Client: The target is the SRP9 domain-containing protein from Lipomycetaceae.

Target sequence: MPSVSSATVFIHQSTLLLQARPTTTKVTYTYNTDKKSRRGTLAVKTFDPVSGTCFRFRTRKVNDLNRILRALGGMAGVMAGTSTGTEIVAAASGSAD

Starting binder: DSFTIEIYNEGGVIKIKAKGPSSKEDLIELAKLFARLASANGLPYFPIKIKKDRLTLLMSNDEEKFEKEYKKFLEED

Backbone model:
């Protein structure tokens, strides 16, 4: 399964997938905490079993966590059909030519 | 030592299931976060259920689909 390189790419690709297949795409968050250090790692995955498309991203960075949390509401809106996701894609994209 | 959240569409509503070693207080705070997110994104129907180490939440803006899934939600376990 391909891992994406950044939170921004994950959000952008996940939103595009949700725009195309909102009823079959699932988003999973897993937070693993090391008992000893109290440090955690966030792993996020967006998966559509119909197309087989999967995006994964791992991070320990607070900025990445905050980015993904802020994007969560928008992605849920796309999944429910209350948002087109255009603003999320435009914000994440570097090619608006 | 892992805590997992799954978010997906079922029956035309958004379902969120969270599970892992967590206190009831932590799950209540998570439920508050999801309620704020639902409200901010135009999803006025968001009932929440917490049992032991599990949180289940629906989110919807479609009354008909919501009531169908809410009926199942009330009857589960």
């Amino acid at each position: 399964m391909p891992s994406v390189s950044s939170a921004t790419v994950f959000i952008h690709q996940s939103t595009l997938l949700l725009q195309a297949r909102p009823t079959t795409t699932k988003v999973t968050y897993t937070y693993n905490t090391d008992k000893k250090s109290r440090r955690g790692t966030l792993a996020v995955k967006t998966f559509d079993p119909v197309s087989g498309t999967c995006f994964r991203f791992r991070t320990r960075k607070v900025n990445d966590l905050n980015r993904i949390l802020r994007a969560l509401g928008g992605m849920a809106g796309v999944m429910a059909g209350t948002s087109t996701g255009t603003e999320i894609v435009a914000a994440a994209s570097g090619s608006a030519d | 030592d892992s805590f997992t959240i799954e978010i997906y569409n079922e029956g035309g509503v958004i379902k969120i299931k969270a599970k892992g070693p967590s206190s009831k207080e932590d799950l209540i705070e998570l439920a508050k976060l999801f309620a704020r997110l639902a409200s901010a994104n135009g999803l006025p129907y968001f009932p929440i259920k917490i049992k032991k180490d599990r949180l289940t939440l629906l989110m919807s803006n479609d009354e008909e689909k919501f009531e169908k899934e809410y009926k199942k939600f009330l009857e589960e376990d």

Consultant: All structures and effects on binding here are computed, reflecting how a prediction judges the interface, and none is measured.

Client: What does I5->S do in the binder's first strand?

Consultant: It ranks about level with the start, which remains the working design. Serine keeps the backbone hydrogen bond to target Y29 and also lies against that residue, while nearby contacts rearrange. Strand pairing uses main-chain atoms, which may explain why a small polar side chain is tolerated.

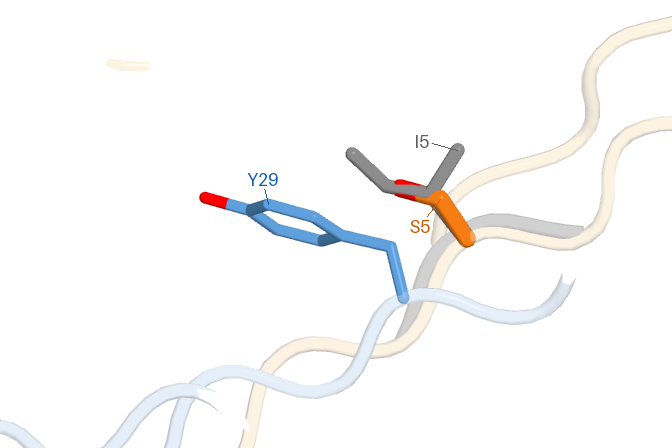
I5->S beside target Y29, with the old side chain gray, the new one orange and target residues blue, as in the other close-ups. Only one of the repeated predictions is pictured each time, with dashes for its possible hydrogen bonds; some don't hold up in repeat predictions, and the text doesn't count them.

Client: What about E6->R, I14->L and N61->Q together?

Consultant: This mutant ranks far lower and is dropped. Beforehand, binder E6 grazes target V27 and T28, I14 rests on target M79 and A80, and N61 meets target T82. Afterwards the binder cannot be placed reliably, so there are no new contacts to show which mutation is responsible.

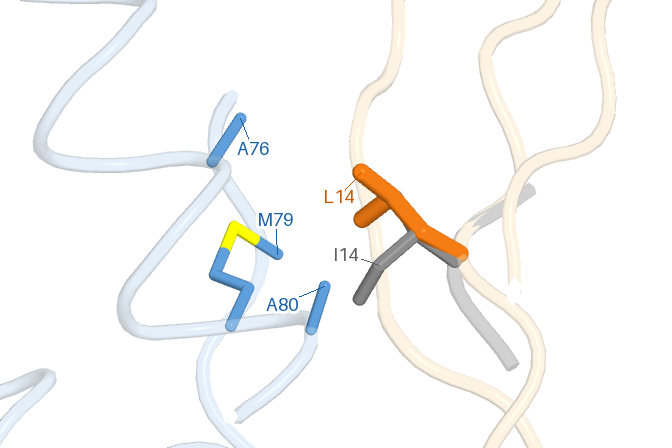
I14->L with target A76, M79 and A80.

Client: And F3->H with E6->K, both in the first strand?

Consultant: The pair is predicted to impair binding, so the start stays. Histidine preserves the backbone bond to target Y31, and lysine only skims target V27 and T28, as glutamate did. Elsewhere, binder N9 and F34 lose touch with target M79 and L72. A positive charge near target K26 may be unfavorable, but its effect cannot be separated from the histidine's.

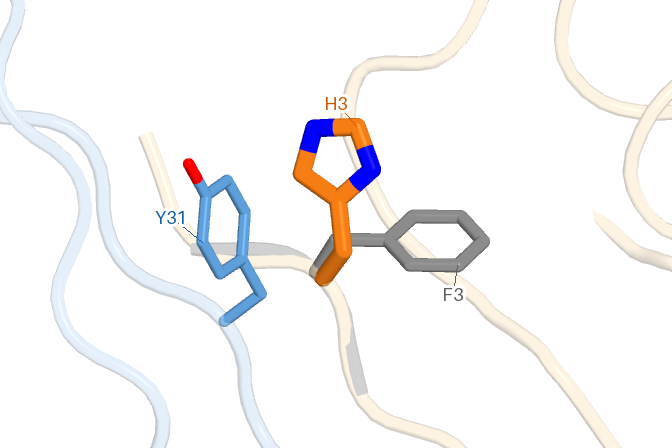
F3->H next to target Y31.

Client: What happens with L33->Y in the binder's first helix?

Consultant: The modelled interaction gets stronger, and this becomes the working design. Leucine has no consistent contact with the target. Tyrosine reaches the target helix, packing against L69, R70 and G73 and hydrogen bonding to the backbone of L69 and R70. A long ring with a hydroxyl tip seems well suited to this spot, where glycine leaves the helix backbone exposed. The gain comes despite binder N41 losing its hydrogen bond to target G73.

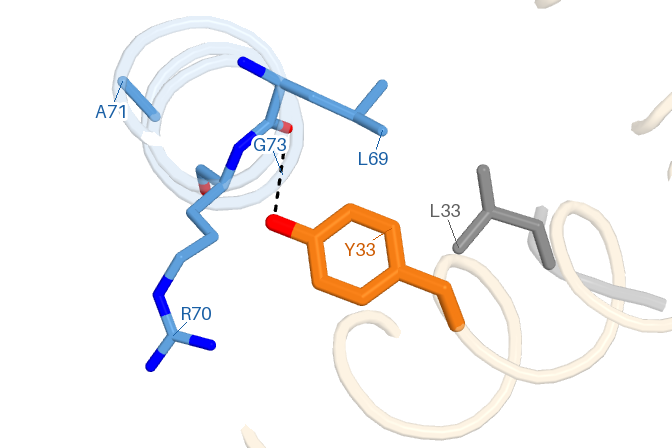
L33->Y with target L69, R70, A71 and G73.

Client: How does F3->S with Y33->D fare?

Consultant: It is predicted to bind far worse and is discarded. Serine still pairs with target Y31, but the short aspartate loses the tyrosine's packing and hydrogen bonds. A salt bridge from binder E6 to target K26, present in the working design, also disappears. Losing the tyrosine probably matters, though the missing phenylalanine may contribute.

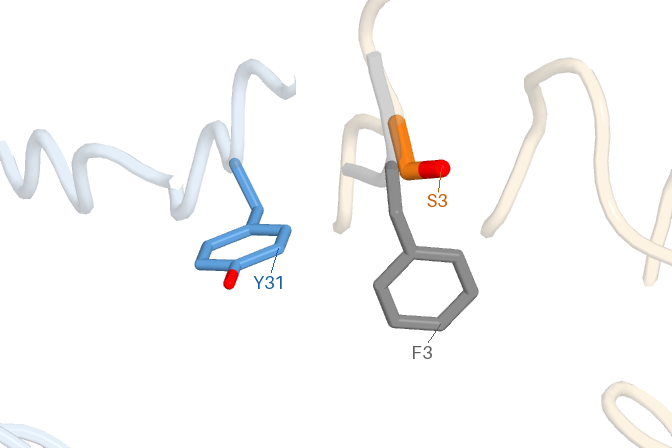
F3->S beside target Y31.

Client: Suppose the binder takes T4->M, N9->L and I16->V.

Consultant: Expected affinity falls sharply, so none is kept. Methionine packs on target T28, which threonine only brushes. Leucine retains the asparagine's contact with target T23 and adds P22 and M79, while position 16 stays clear of the target. However, binder I7, Y33 and L43 lose target M79, R70 and A80, respectively. The added hydrophobic contacts may come at the expense of the overall fit.

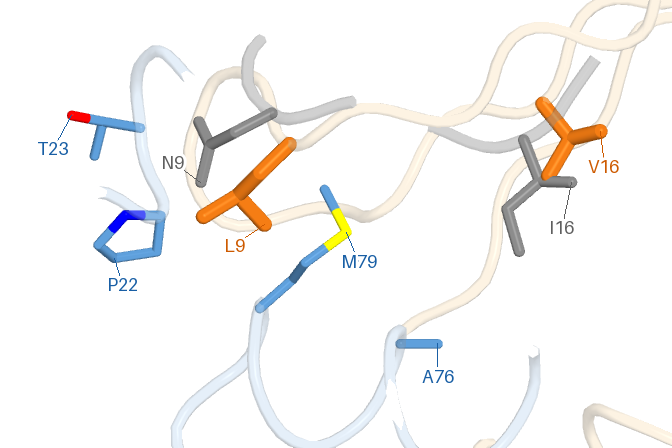
N9->L and I16->V with target P22, T23, A76 and M79.

Client: What comes of F3->S, T4->Y and I7->G?

Consultant: The mutant ranks much lower, with no dependable bound arrangement, and is set aside. In the working design, binder F3 and I7 pair with target Y31 and V27, T4 lightly touches the target strand, and I7 packs against target L72 and M79. Glycine removes that side chain and favors strands poorly, a plausible cause, although the other mutations could share the blame.

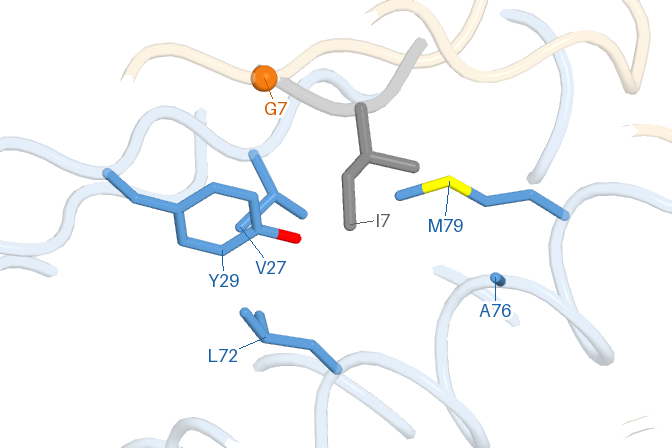
I7->G among target V27, Y29, L72, A76 and M79.

Client: How about I7->M with N41->H?

Consultant: Predicted binding is essentially unchanged, and so is the working design. Methionine keeps the isoleucine's contacts and extends its packing to target V27, M75 and A76. Histidine, on the binder helix, retains the backbone bond to target T82 and adds contact with G74. The broader contact brings no clear benefit in this pairing.

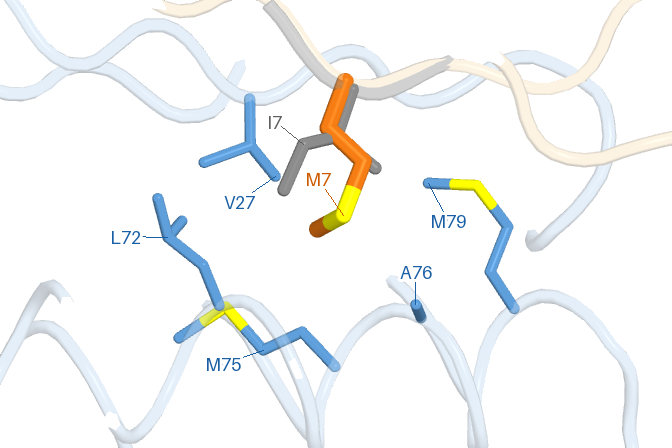
I7->M with target V27, L72, M75, A76 and M79.

Client: And I7->M alongside S2->G and I14->V?

Consultant: This combination is predicted to improve binding, and all three mutations enter the working design. Methionine again spreads across the hydrophobic patch between the target's strand and helix. Valine, on the binder's second strand, keeps the isoleucine's contacts with target M79 and A80 and adds A76. Glycine bonds to target N32 through its backbone, replacing the serine's hydrogen bond. The smaller valine may make room for methionine, but no mutant isolates that effect.

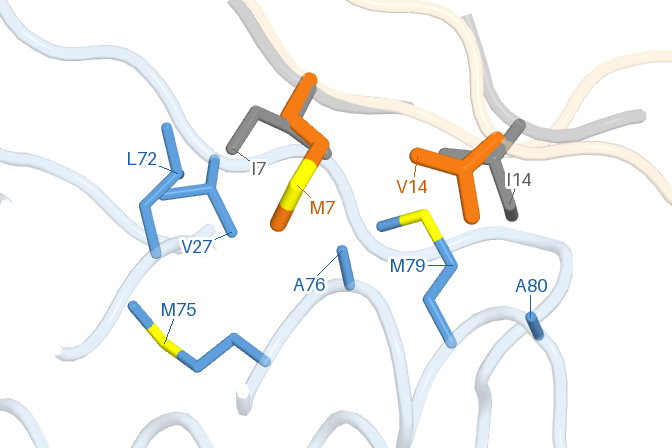
I7->M and I14->V with target V27, L72, M75, A76, M79 and A80.

Client: What do F3->V and E6->K do to that design?

Consultant: They weaken the modelled interaction and are left out. Valine maintains the backbone pairing with target Y31. Lysine, though, gives up the glutamate's packing and salt bridge with target K26, replacing an attraction with like charges. That is a likely cost, although position 3 changes too.

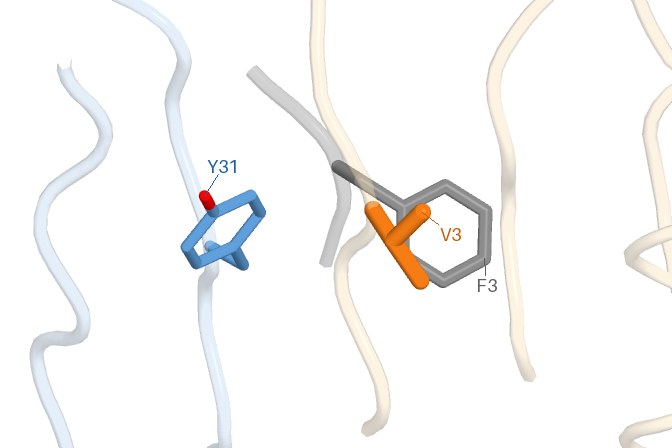
F3->V next to target Y31.

Client: What about I16->A with L43->F?

Consultant: They are expected to reduce affinity, so neither is carried forward. In the binder loop, leucine touches target A76, and phenylalanine extends this to G77 and A80. Alanine loses the isoleucine's faint contact with target L72, binder F34 also leaves L72, and the salt bridge to target K26 goes. The bulkier ring or the shortened side chain at 16 may shift the binder's seating.

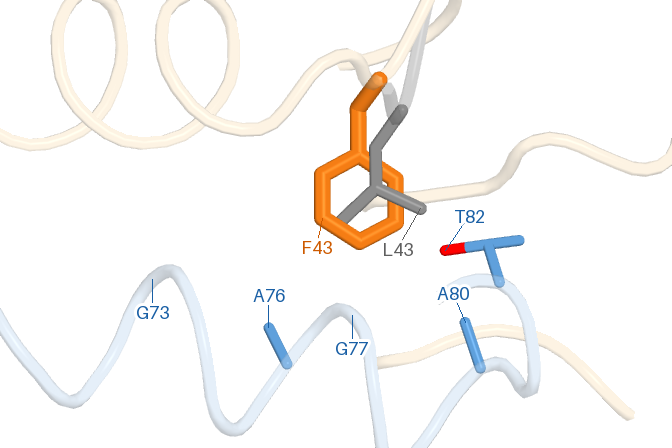
L43->F with target G73, A76, G77, A80 and T82.

Client: How does the binder take Y33->W and N41->Q?

Consultant: It ranks lower, and the working design stands. Tryptophan packs on target L69 and R70 but lacks the tyrosine's hydrogen bond to the R70 backbone. Glutamine keeps the asparagine's contact with target G73 and adds G74, yet loses the backbone bond to T82. These losses suggest that packing alone does not replace the polar links.

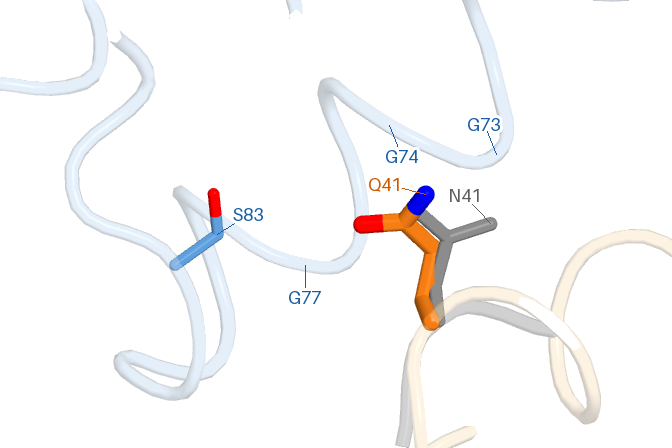
N41->Q with target G73, G74, G77 and S83.

Client: What is the effect of D1->S with L37->T?

Consultant: The mutant is predicted to bind better and takes over as the working design. Position 1 grazes target N32 either way, and threonine sits on target G73 as leucine did. Elsewhere, binder Y33 trades target L69 for G73, I5 gains target L72 and L43 gains target A80, while V14 and F34 lose contacts. A smaller residue at 37 may let the helices settle together, but the serine's share is unknown.

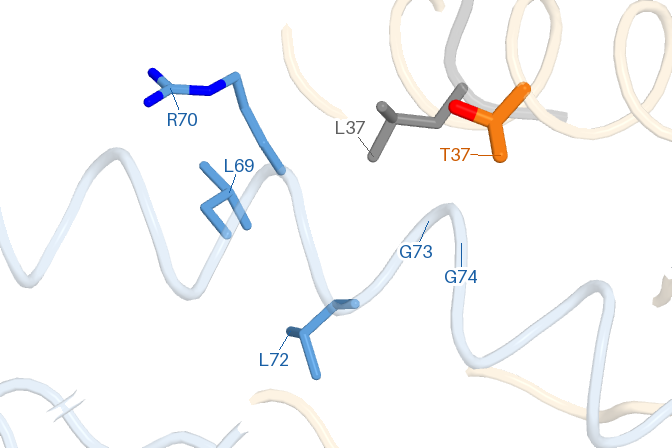
L37->T with target L69, R70, L72, G73 and G74.

Client: And N61->K by itself?

Consultant: Expected affinity stays about the same, so it is not adopted. Asparagine, in a binder loop, hardly reaches target T82, whereas lysine packs on target G81 and hydrogen bonds to its backbone. Binder N41 meanwhile loses its bond to T82, so gain and loss may cancel.

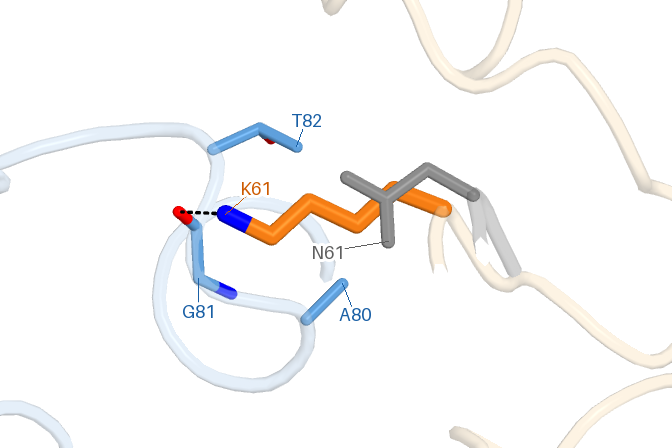
N61->K with target A80, G81 and T82.

Client: What happens with M7->Q, L30->R and N41->Q?

Consultant: The modelled interaction becomes much weaker, and the mutant is dropped. Q7 keeps the strand pairing and bonds to the backbone of target L72, but loses the methionine's packing on V27 and M75. Q41 gives up contact with target G77 and the bond to T82, while position 30 barely reaches target L69 either way. Putting a polar amide in the hydrophobic patch is probably costly, though it is not tested alone.

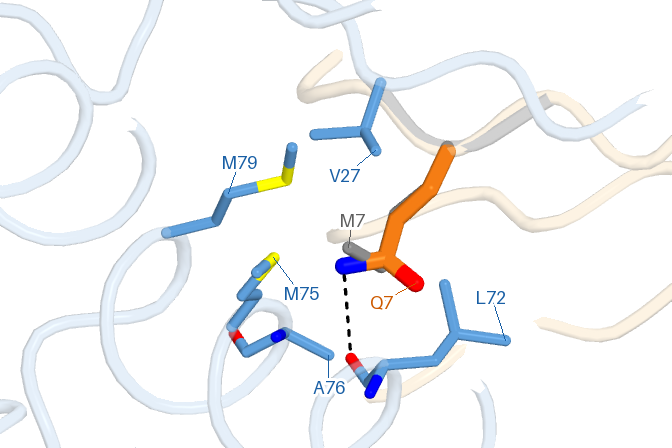
M7->Q among target V27, L72, M75, A76 and M79.

Client: What about Y8->F with N41->H?

Consultant: The ranking hardly moves, and the working design is retained. Phenylalanine lies against target K26 as tyrosine does, suggesting that the hydroxyl is dispensable. Histidine preserves the asparagine's packing on target G77 and its backbone bond to T82.

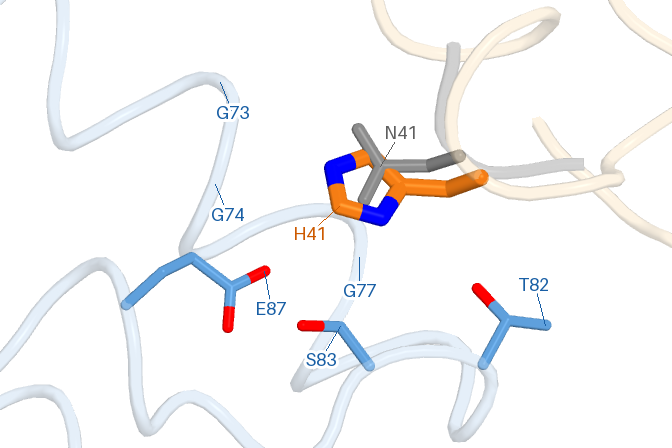
N41->H with target G73, G74, G77, T82, S83 and E87.

Client: Which design is best overall?

Consultant: The one carrying D1->S, S2->G, M at position 7 from I7->M, I14->V, L33->Y and L37->T. It ranks far higher than the start, with a confidently predicted interface.

Final binder: SGFTIEMYNEGGVVKIKAKGPSSKEDLIELAKYFARTASANGLPYFPIKIKKDRLTLLMSNDEEKFEKEYKKFLEED

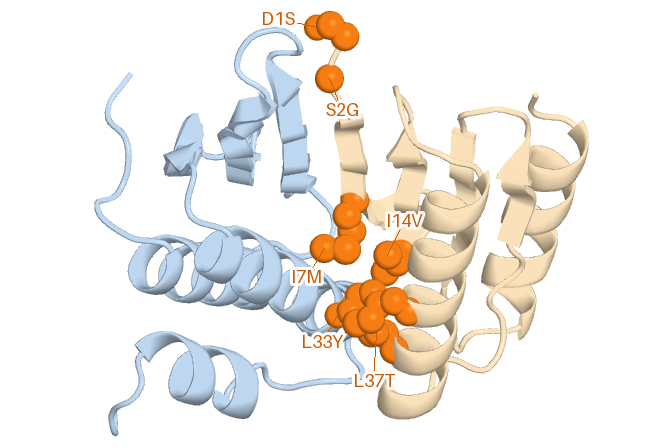
The final complex, with the target pale blue, the binder pale orange and side chains that differ from the start as orange spheres.

Client: So what does this target want from a binder?

Consultant: The predictions favor a strand whose positions 3, 5 and 7 pair with target Y31, Y29 and V27. Position 5 tolerates serine, while every mutant replacing F3 ranks lower, always with other mutations present. Binder E6 and an aromatic residue at 8 suit target K26. Hydrophobic side chains at 7 and 14, best as methionine and valine together, cover the patch around target L72, A76, M79 and A80.

Against the target helix, the predictions favor tyrosine at 33, the only gain traced to a single mutation, with threonine at 37 over target G73. Asparagine or histidine at 41 keeps the backbone bond to target T82, and leucine at 43 meets target A80.

On the evidence of combined mutations, they disfavor a positive charge at 6, glycine or glutamine at 7, aspartate or tryptophan at 33, and glutamine at 41. Extra hydrophobic contact, as at 4, 9 or 43, does not ensure better predicted binding when established contacts are lost.